Fitting a minibinder to a Pseudomonas DUF4387 protein

The site on this Pseudomonas DUF4387 domain-containing protein poses a problem of mixed chemistry. A methionine and two alanines lie among charged and polar groups, on a surface made largely of strands. A binder has to cover the greasy parts without leaving their polar neighbours cut off from water and short of partners.

Target sequence: MTQLSELCSLIRSKNAGPFMLTFDLMFTSAEHYQRARRTQPITRELIARIYRQKEEDITLVYHDEAQAIKISFPRPVFQGELNDSDCYGGQQYVPLMSIMVAE

Starting binder sequence: GEKEEFMEDLKRAMRGYANEKVYEIVIEIFEKIADEDEDLSDYEFAKRLAKEIKEKFKDASDDDKEVLRRIVYVIEFLLDLV

Co-folded model of the target and the binder:
Amino acid sequence: MTQLSELCSLIRSKNAGPFMLTFDLMFTSAEHYQRARRTQPITRELIARIYRQKEEDITLVYHDEAQAIKISFPRPVFQGELNDSDCYGGQQYVPLMSIMVAE
Amino acid sequence: GEKEEFMEDLKRAMRGYANEKVYEIVIEIFEKIADEDEDLSDYEFAKRLAKEIKEKFKDASDDDKEVLRRIVYVIEFLLDLV
Repeated sequence: MTQLSELCSLIRSKNAGPFMLTFDLMFTSAEHYQRARRTQPITRELIARIYRQKEEDITLVYHDEAQAIKISFPRPVFQGELNDSDCYGGQQYVPLMSIMVAE
Repeated sequence: GEKEEFMEDLKRAMRGYANEKVYEIVIEIFEKIADEDEDLSDYEFAKRLAKEIKEKFKDASDDDKEVLRRIVYVIEFLLDLV
């Protein structure tokens, strides 16, 4: 078992337009990407649990050519409509860093 | 700025496979384009960067071409174009 952050050369999050939060996970090597692709430690079910989203709202794509994973879902916004403390979305990736990857 | 932040993310994404010479060339091209036309959209910037990278290395070895092809694809991925 290895933490996801140890296999990635870049983990970042950003707002994609006004309504979406997007995460990019780039792997250090083809071997590390294929390990994540094979073992699939990242699932829509897990992301839904971590970020309190419906699974149906989550886009999860394993991009073989980029050796990368892209995750997207709607930005959570509280009723009454004030921006959260991370209005740029740049720190939302932290819960992903410690996901364990088999093998 | 935003272009500098993108460049830092690109450097991190390439860390596992780009050698120092390829790094320096990509950074030089990125800075040239950024200096020449600050009005380019992210899409237009990525296309121009990919084009200039391909031109710089059109006579490169097959191994270097493969690294450069991957850098182009990573740029497009980071810009949500793929």

The 82-residue binder meets the site mainly with its first and fourth helices. Each variant is built from, and compared with, the best design so far, called the incumbent. All structures and binding effects described here come from a prediction model, and none is a laboratory measurement.

1. The first variant combines Gly16→Pro, Val74→Arg and Phe77→Ile. The binder's loop residue Gly16 grazes target Thr28, while on helix 4, Val74 rests on target Met26 and Phe77 spreads across target Asp24, Met26, His63, Ala66, Ala68 and Lys70. Predicted binding is improved, and this becomes the incumbent. Pro16 sits against target Ser9 and Thr28. Arg74 lies along target Met26 and Ala66 and hydrogen-bonds to the backbone of Phe27, Ala66 and Gln67. Ile77 covers target Asp24, Met26 and His63, with a backbone hydrogen bond to Lys70. The arginine's bonds are a plausible source of the gain, but this variant cannot apportion credit.

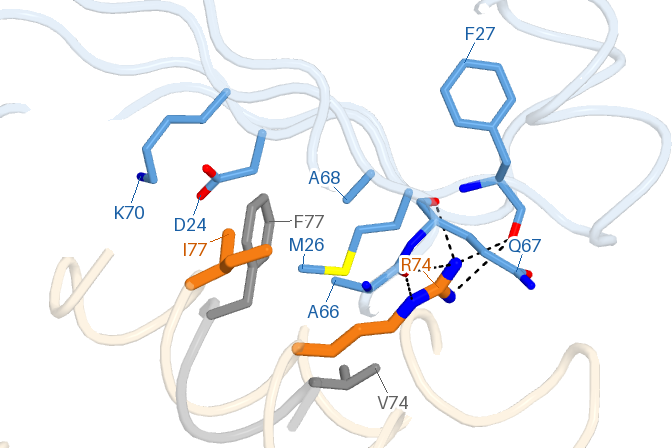
Phe77→Ile and Val74→Arg near target Met26, Phe27, Ala66 and Gln67, with old side chains gray, new ones orange and target residues blue. Throughout, dashed lines are the polar contacts of just the one model drawn; the text goes by what most predictions agree on, which may be fewer bonds.

2. Ile77→Arg puts a charge where the binder touches target Asp24, Met26 and His63. Predicted affinity decreases sharply, and no reliable pose emerges. Although target Asp24 offers an opposite charge, a long cation probably fits poorly against the methionine and close to target Lys70.

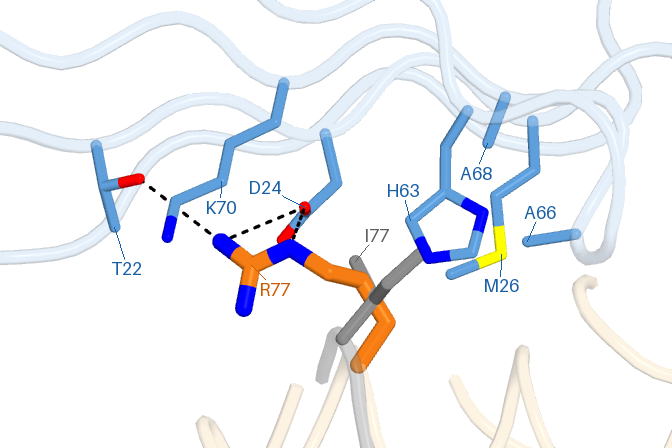
Ile77→Arg with target Asp24, Met26, His63 and Lys70.

3. Leu78→Gln alters a helix 4 residue that lies against target Arg12 and Met26 and hydrogen-bonds through its backbone to that arginine. The substitution is predicted to weaken binding greatly, leaving the binder's placement uncertain. Glutamine is similar in size, so its polar amide is the likely misfit on this patch.

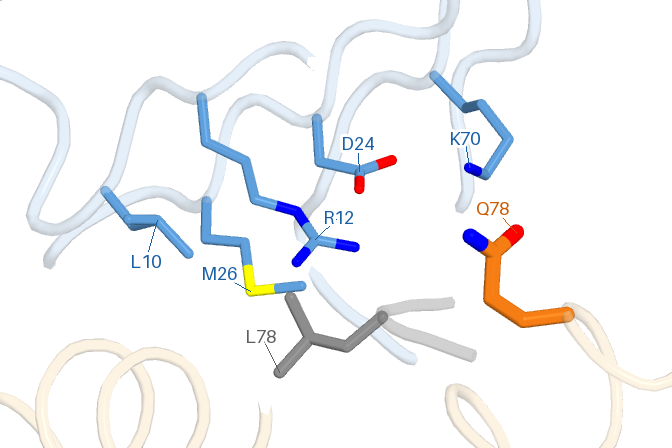
Leu78→Gln, overlaid on the incumbent's pose, with target Leu10, Arg12 and Met26.

4. Arg70→Val shortens a helix 4 side chain that leans on target Ala66 and Gln67. Predicted binding is essentially unchanged, and the incumbent stays. Val70 keeps only the alanine contact, which binder Ile77 now shares. Neither length nor charge seems essential here.

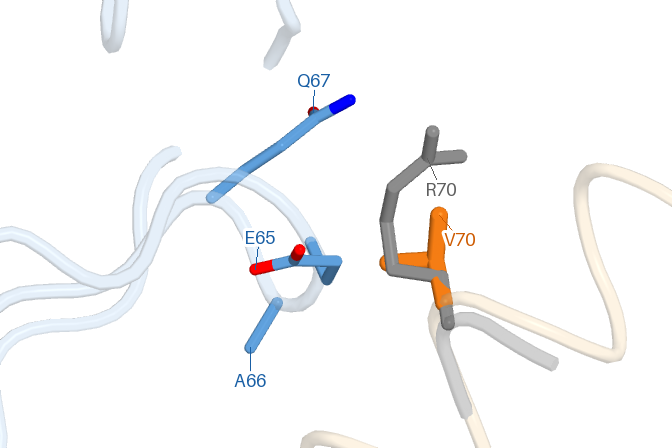
Arg70→Val beside target Glu65, Ala66 and Gln67.

5. Pro16→Ile, Leu78→Ile and Val82→Ser come together. The binder's proline touches target Ser9 and Thr28, its leucine target Arg12 and Met26, and its terminal valine target His63. Predicted binding is much reduced, and the model cannot settle on a complex. Lost loop rigidity, altered branching at 78 or a polar terminus could each be responsible.

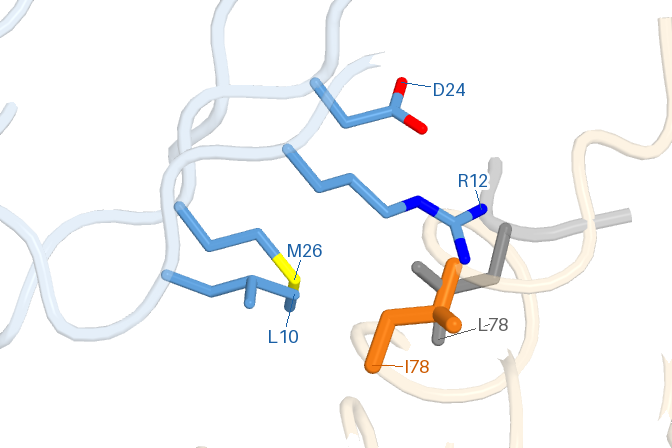
Leu78→Ile with target Leu10, Arg12, Asp24 and Met26.

6. Arg70→Ser, Arg74→Leu and Ile77→Leu all fall on helix 4. The old residues together cover target Asp24, Met26, His63, Ala66 and Gln67, and Arg74 bonds to the target backbone. Predicted affinity decreases steeply, with no dependable pose. Leucine's side chain cannot make the arginine's hydrogen bonds, which makes position 74 a suspect, though the other substitutions may contribute.

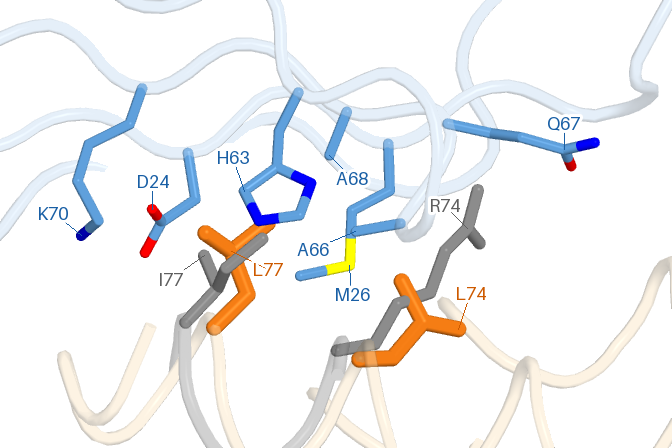
Ile77→Leu and Arg74→Leu with target Met26, His63, Ala66 and Gln67.

7. Leu78→Val trims the binder side chain that meets target Arg12 and Met26. This is predicted to weaken binding severely. Val78 retains the backbone hydrogen bond but loses the packing against both residues, and binder Tyr73 parts from target His63. Being hydrophobic is apparently not enough: the side chain also needs reach.

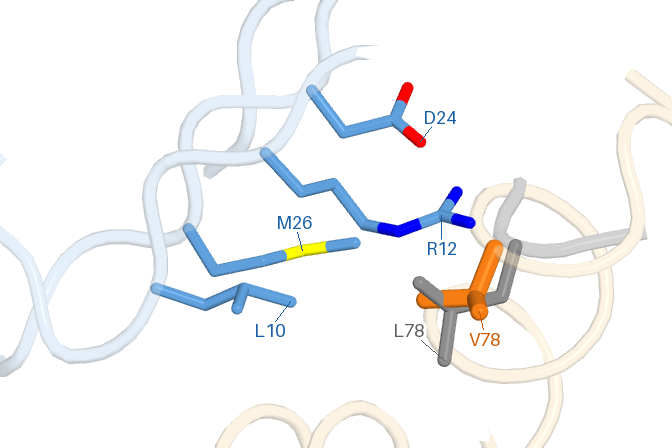
Leu78→Val near target Arg12 and Met26.

8. Arg74→Phe offers an aromatic ring in place of the binder residue that lies on target Met26 and Ala66 and bonds to the backbone of Phe27, Ala66 and Gln67. Predicted binding is greatly reduced, and no convincing arrangement is found. A ring could cover the methionine, but it has no donors for backbone carbonyls, which probably explains the loss.

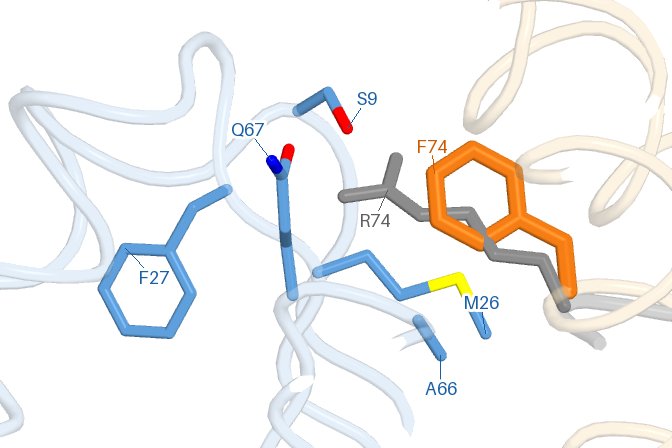
Arg74→Phe with target Met26, Phe27, Ala66 and Gln67.

9. Val82→Leu enlarges the binder's C-terminal residue, which rests on target His63. Predicted affinity increases, and the variant takes over as incumbent. Leu82 only brushes target His63 and Lys70, and binder Tyr73 loses its contact with that histidine, so the contacts do not explain the gain.

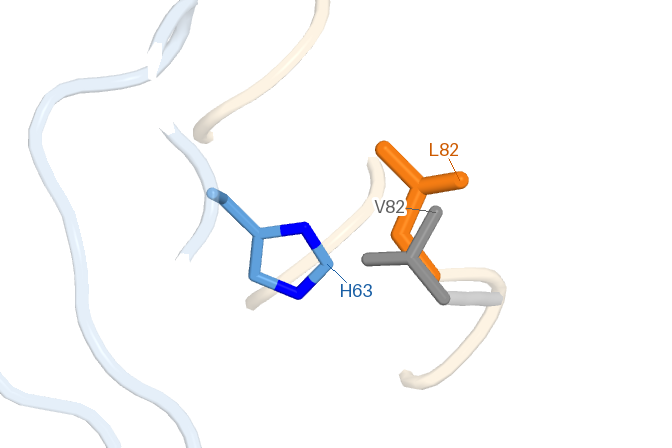
Val82→Leu beside target His63.

10. Tyr43→Glu changes a helix 3 residue that has no consistent contact with the target. Predicted binding is about the same, and the substitution is not kept. Glu43 also stays clear of the target, which likely accounts for the indifference.

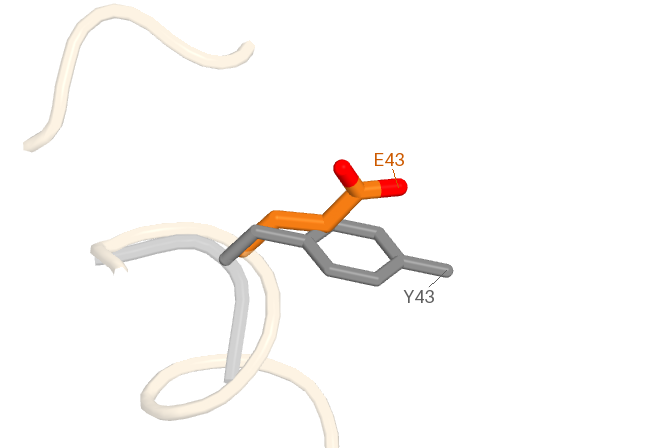
Tyr43→Glu, with no target residue near enough to be drawn.

11. Arg12→Gln, Arg74→Val and Asp80→Gly remove three binder charges. Arg12, on helix 1, touches target Leu10 and makes a backbone hydrogen bond to Ser9. Arg74 bonds to the target backbone, and Asp80 forms salt bridges with target Lys14 and Lys70 while sitting near the like-charged Asp24. Predicted binding is reduced. Gln12 keeps only target Leu10, Val74 only Met26, and Gly80 has no lasting contact. Binder Ala13 and Arg15 gain hydrogen bonds to target Ser9, apparently too little to offset the combined losses.

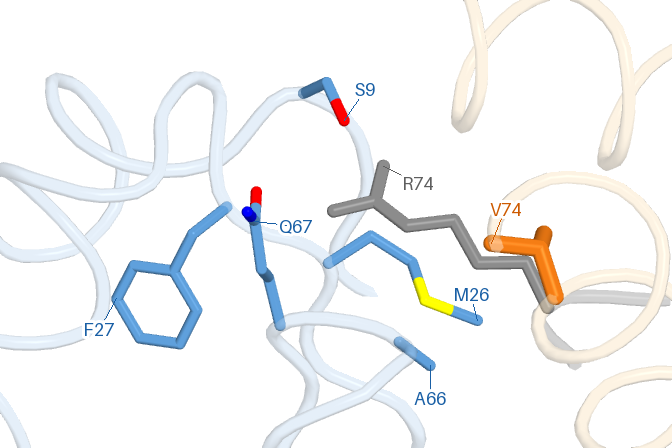
Arg74→Val with target Ser9, Met26, Phe27, Ala66 and Gln67.

12. Tyr73→Arg replaces a helix 4 ring that lies over target Glu65 and Ala66. Predicted affinity holds roughly level, so the incumbent remains. Arg73 preserves both contacts and adds a salt bridge to the glutamate. Such a pair may barely repay the cost of drawing two charges away from water.

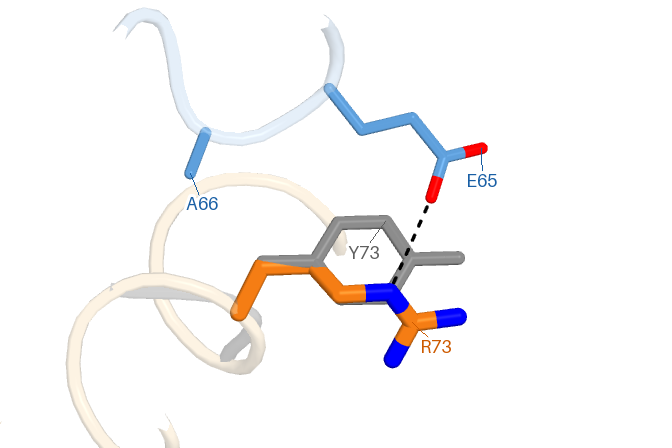
Tyr73→Arg beside target Glu65 and Ala66.

13. Arg70→His, Tyr73→Arg and Leu78→Gln are combined. Binder Arg70 touches target Ala66 and Gln67 and by now also bonds to the Glu65 backbone, Tyr73 covers target Glu65 and Ala66, and Leu78 meets target Arg12 and Met26. The set is predicted to weaken binding drastically, and the docking becomes uncertain. Gln78 is the likeliest cause, since it was very damaging alone whereas Arg73 was neutral.

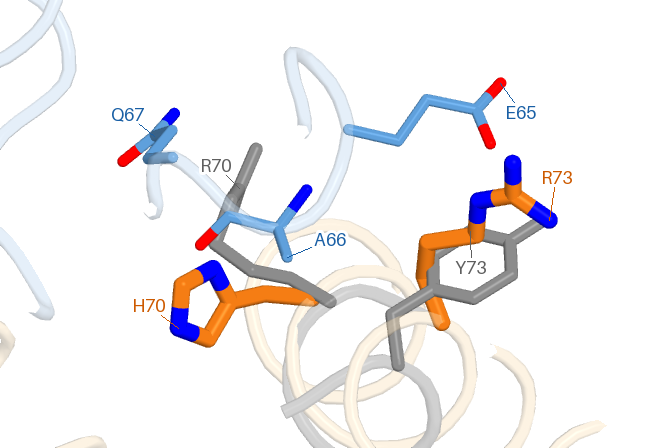
Arg70→His and Tyr73→Arg, overlaid on the incumbent's pose, with target Glu65, Ala66 and Gln67.

14. Tyr17→Ile changes a binder loop residue that just skims target Gln67. Predicted binding is improved, making this the new incumbent. Ile17 has an equally faint contact, now with target Thr28. An effect on the loop's shape is possible, but the contacts give no clear reason.

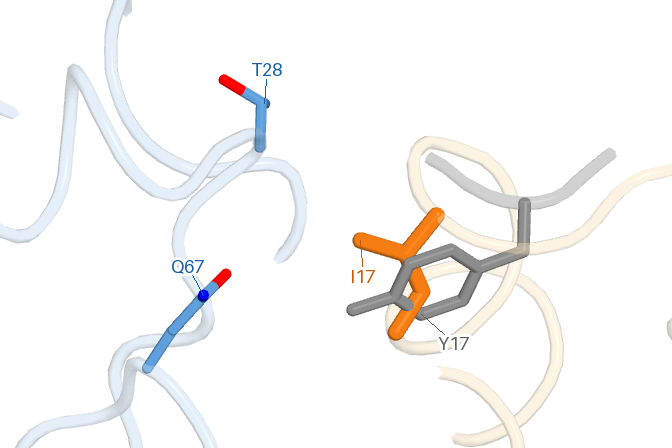
Tyr17→Ile with target Thr28 and Gln67.

15. Arg12→Lys, Arg74→Tyr and Leu78→Ile are chemically varied substitutions in two helices. Binder Arg12 contacts target Ser9 and Leu10, Arg74 bonds to the backbone of target Phe27, Ala66 and Gln67, and Leu78 lies on target Arg12 and Met26. Predicted affinity decreases heavily, without a trustworthy pose. The result fits the earlier sensitivity of positions 74 and 78, though no single substitution can be blamed.

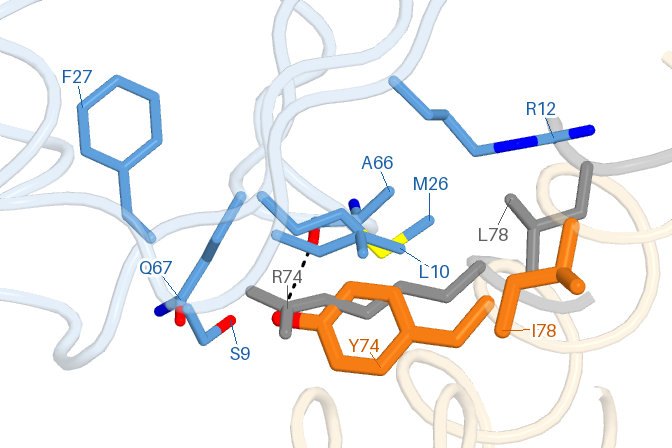
Arg74→Tyr and Leu78→Ile with target Arg12, Met26, Phe27, Ala66 and Gln67.

16. Pro16→Tyr, Arg70→Val and Ile77→Met replace the binder residues that touch, respectively, target Ser9 and Thr28; Glu65, Ala66 and Gln67; and Asp24, Met26, His63 and Lys70. Predicted binding is strongly reduced. Tyr16 loses target Ser9, and Val70 loses the bond to Glu65. Met77 reaches target Ala66 and Ala68 but gives up Asp24 and the backbone hydrogen bond to Lys70. Since Val70 was tolerated earlier, position 16 or 77 is more likely responsible.

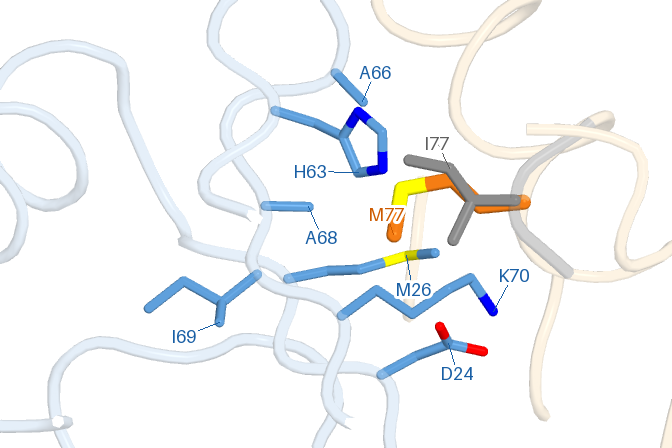
Ile77→Met with target Asp24, Met26, His63, Ala66, Ala68 and Lys70.

17. Arg74→Val, on its own, restores the starting residue where the binder lies on target Met26 and Ala66 and bonds to the nearby backbone. The reversal is predicted to weaken binding markedly. Val74 touches only the methionine, and binder Arg12 loses its bond to target Ser9, although binder Arg70 gains one to Gln67. This isolates the arginine's value and suggests that it contributed to the gain in variant 1. Why variant 11, which also carried Val74, suffered less is unclear.

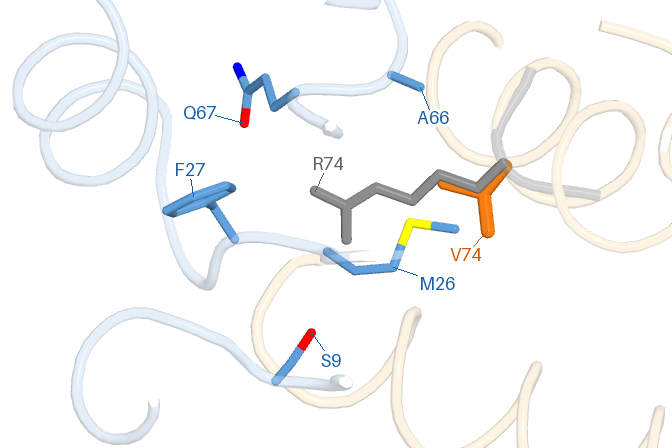
Arg74→Val near target Met26, Phe27, Ala66 and Gln67.

18. Ile17→Leu, Ile77→Val and Leu78→Met exchange one hydrophobic residue for another at each position. Binder Ile17 grazes target Thr28, Ile77 covers target Asp24, Met26 and His63, and Leu78 meets target Arg12 and Met26. Predicted affinity decreases, and the incumbent is retained. Leu17 skims target Gln67, and Val77 loses Asp24. Met78 keeps both packing partners and adds target Leu10, while its backbone bond moves from Arg12 to Lys14. Its reach may limit the damage, but the three effects cannot be separated.

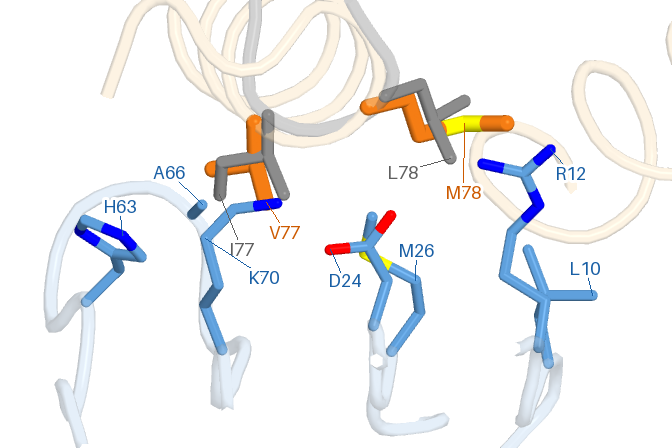
Ile77→Val and Leu78→Met with target Leu10, Arg12, Asp24, Met26 and His63.

The best design overall is variant 14, which carries Gly16→Pro, Tyr17→Ile, Val74→Arg, Phe77→Ile and Val82→Leu. Its predicted binding is far stronger than that of the start, and its interface is modelled with confidence.

Final binder sequence: GEKEEFMEDLKRAMRPIANEKVYEIVIEIFEKIADEDEDLSDYEFAKRLAKEIKEKFKDASDDDKEVLRRIVYRIEILLDLL

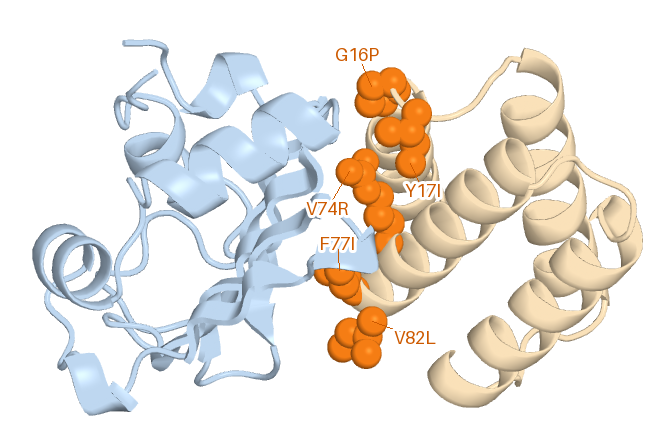
The final complex, with the target pale blue, the binder pale orange and side chains that differ from the start shown as orange spheres.

The predictions favor a binder that surrounds target Met26 with three side chains from helix 4. Position 74 wants arginine, whose aliphatic stem covers the methionine while its tip bonds to the target backbone. Position 77 does best with isoleucine among the designs tried, and position 78 with leucine, which is long enough to reach both target Arg12 and Met26.

Around this core, the favored design keeps binder Asp9 paired with target Arg12, binder Arg12 and Pro16 against target Ser9, and binder Asp80 between target Lys14 and Lys70, though none of these is tested alone. Ile17 and Leu82 help in the model for reasons their contacts leave open. Binder positions 70 and 73 each tolerate a quite different side chain, as does the remote position 43. The predictions argue most firmly against a purely hydrophobic residue at 74, arginine at 77, and a short or polar side chain at 78.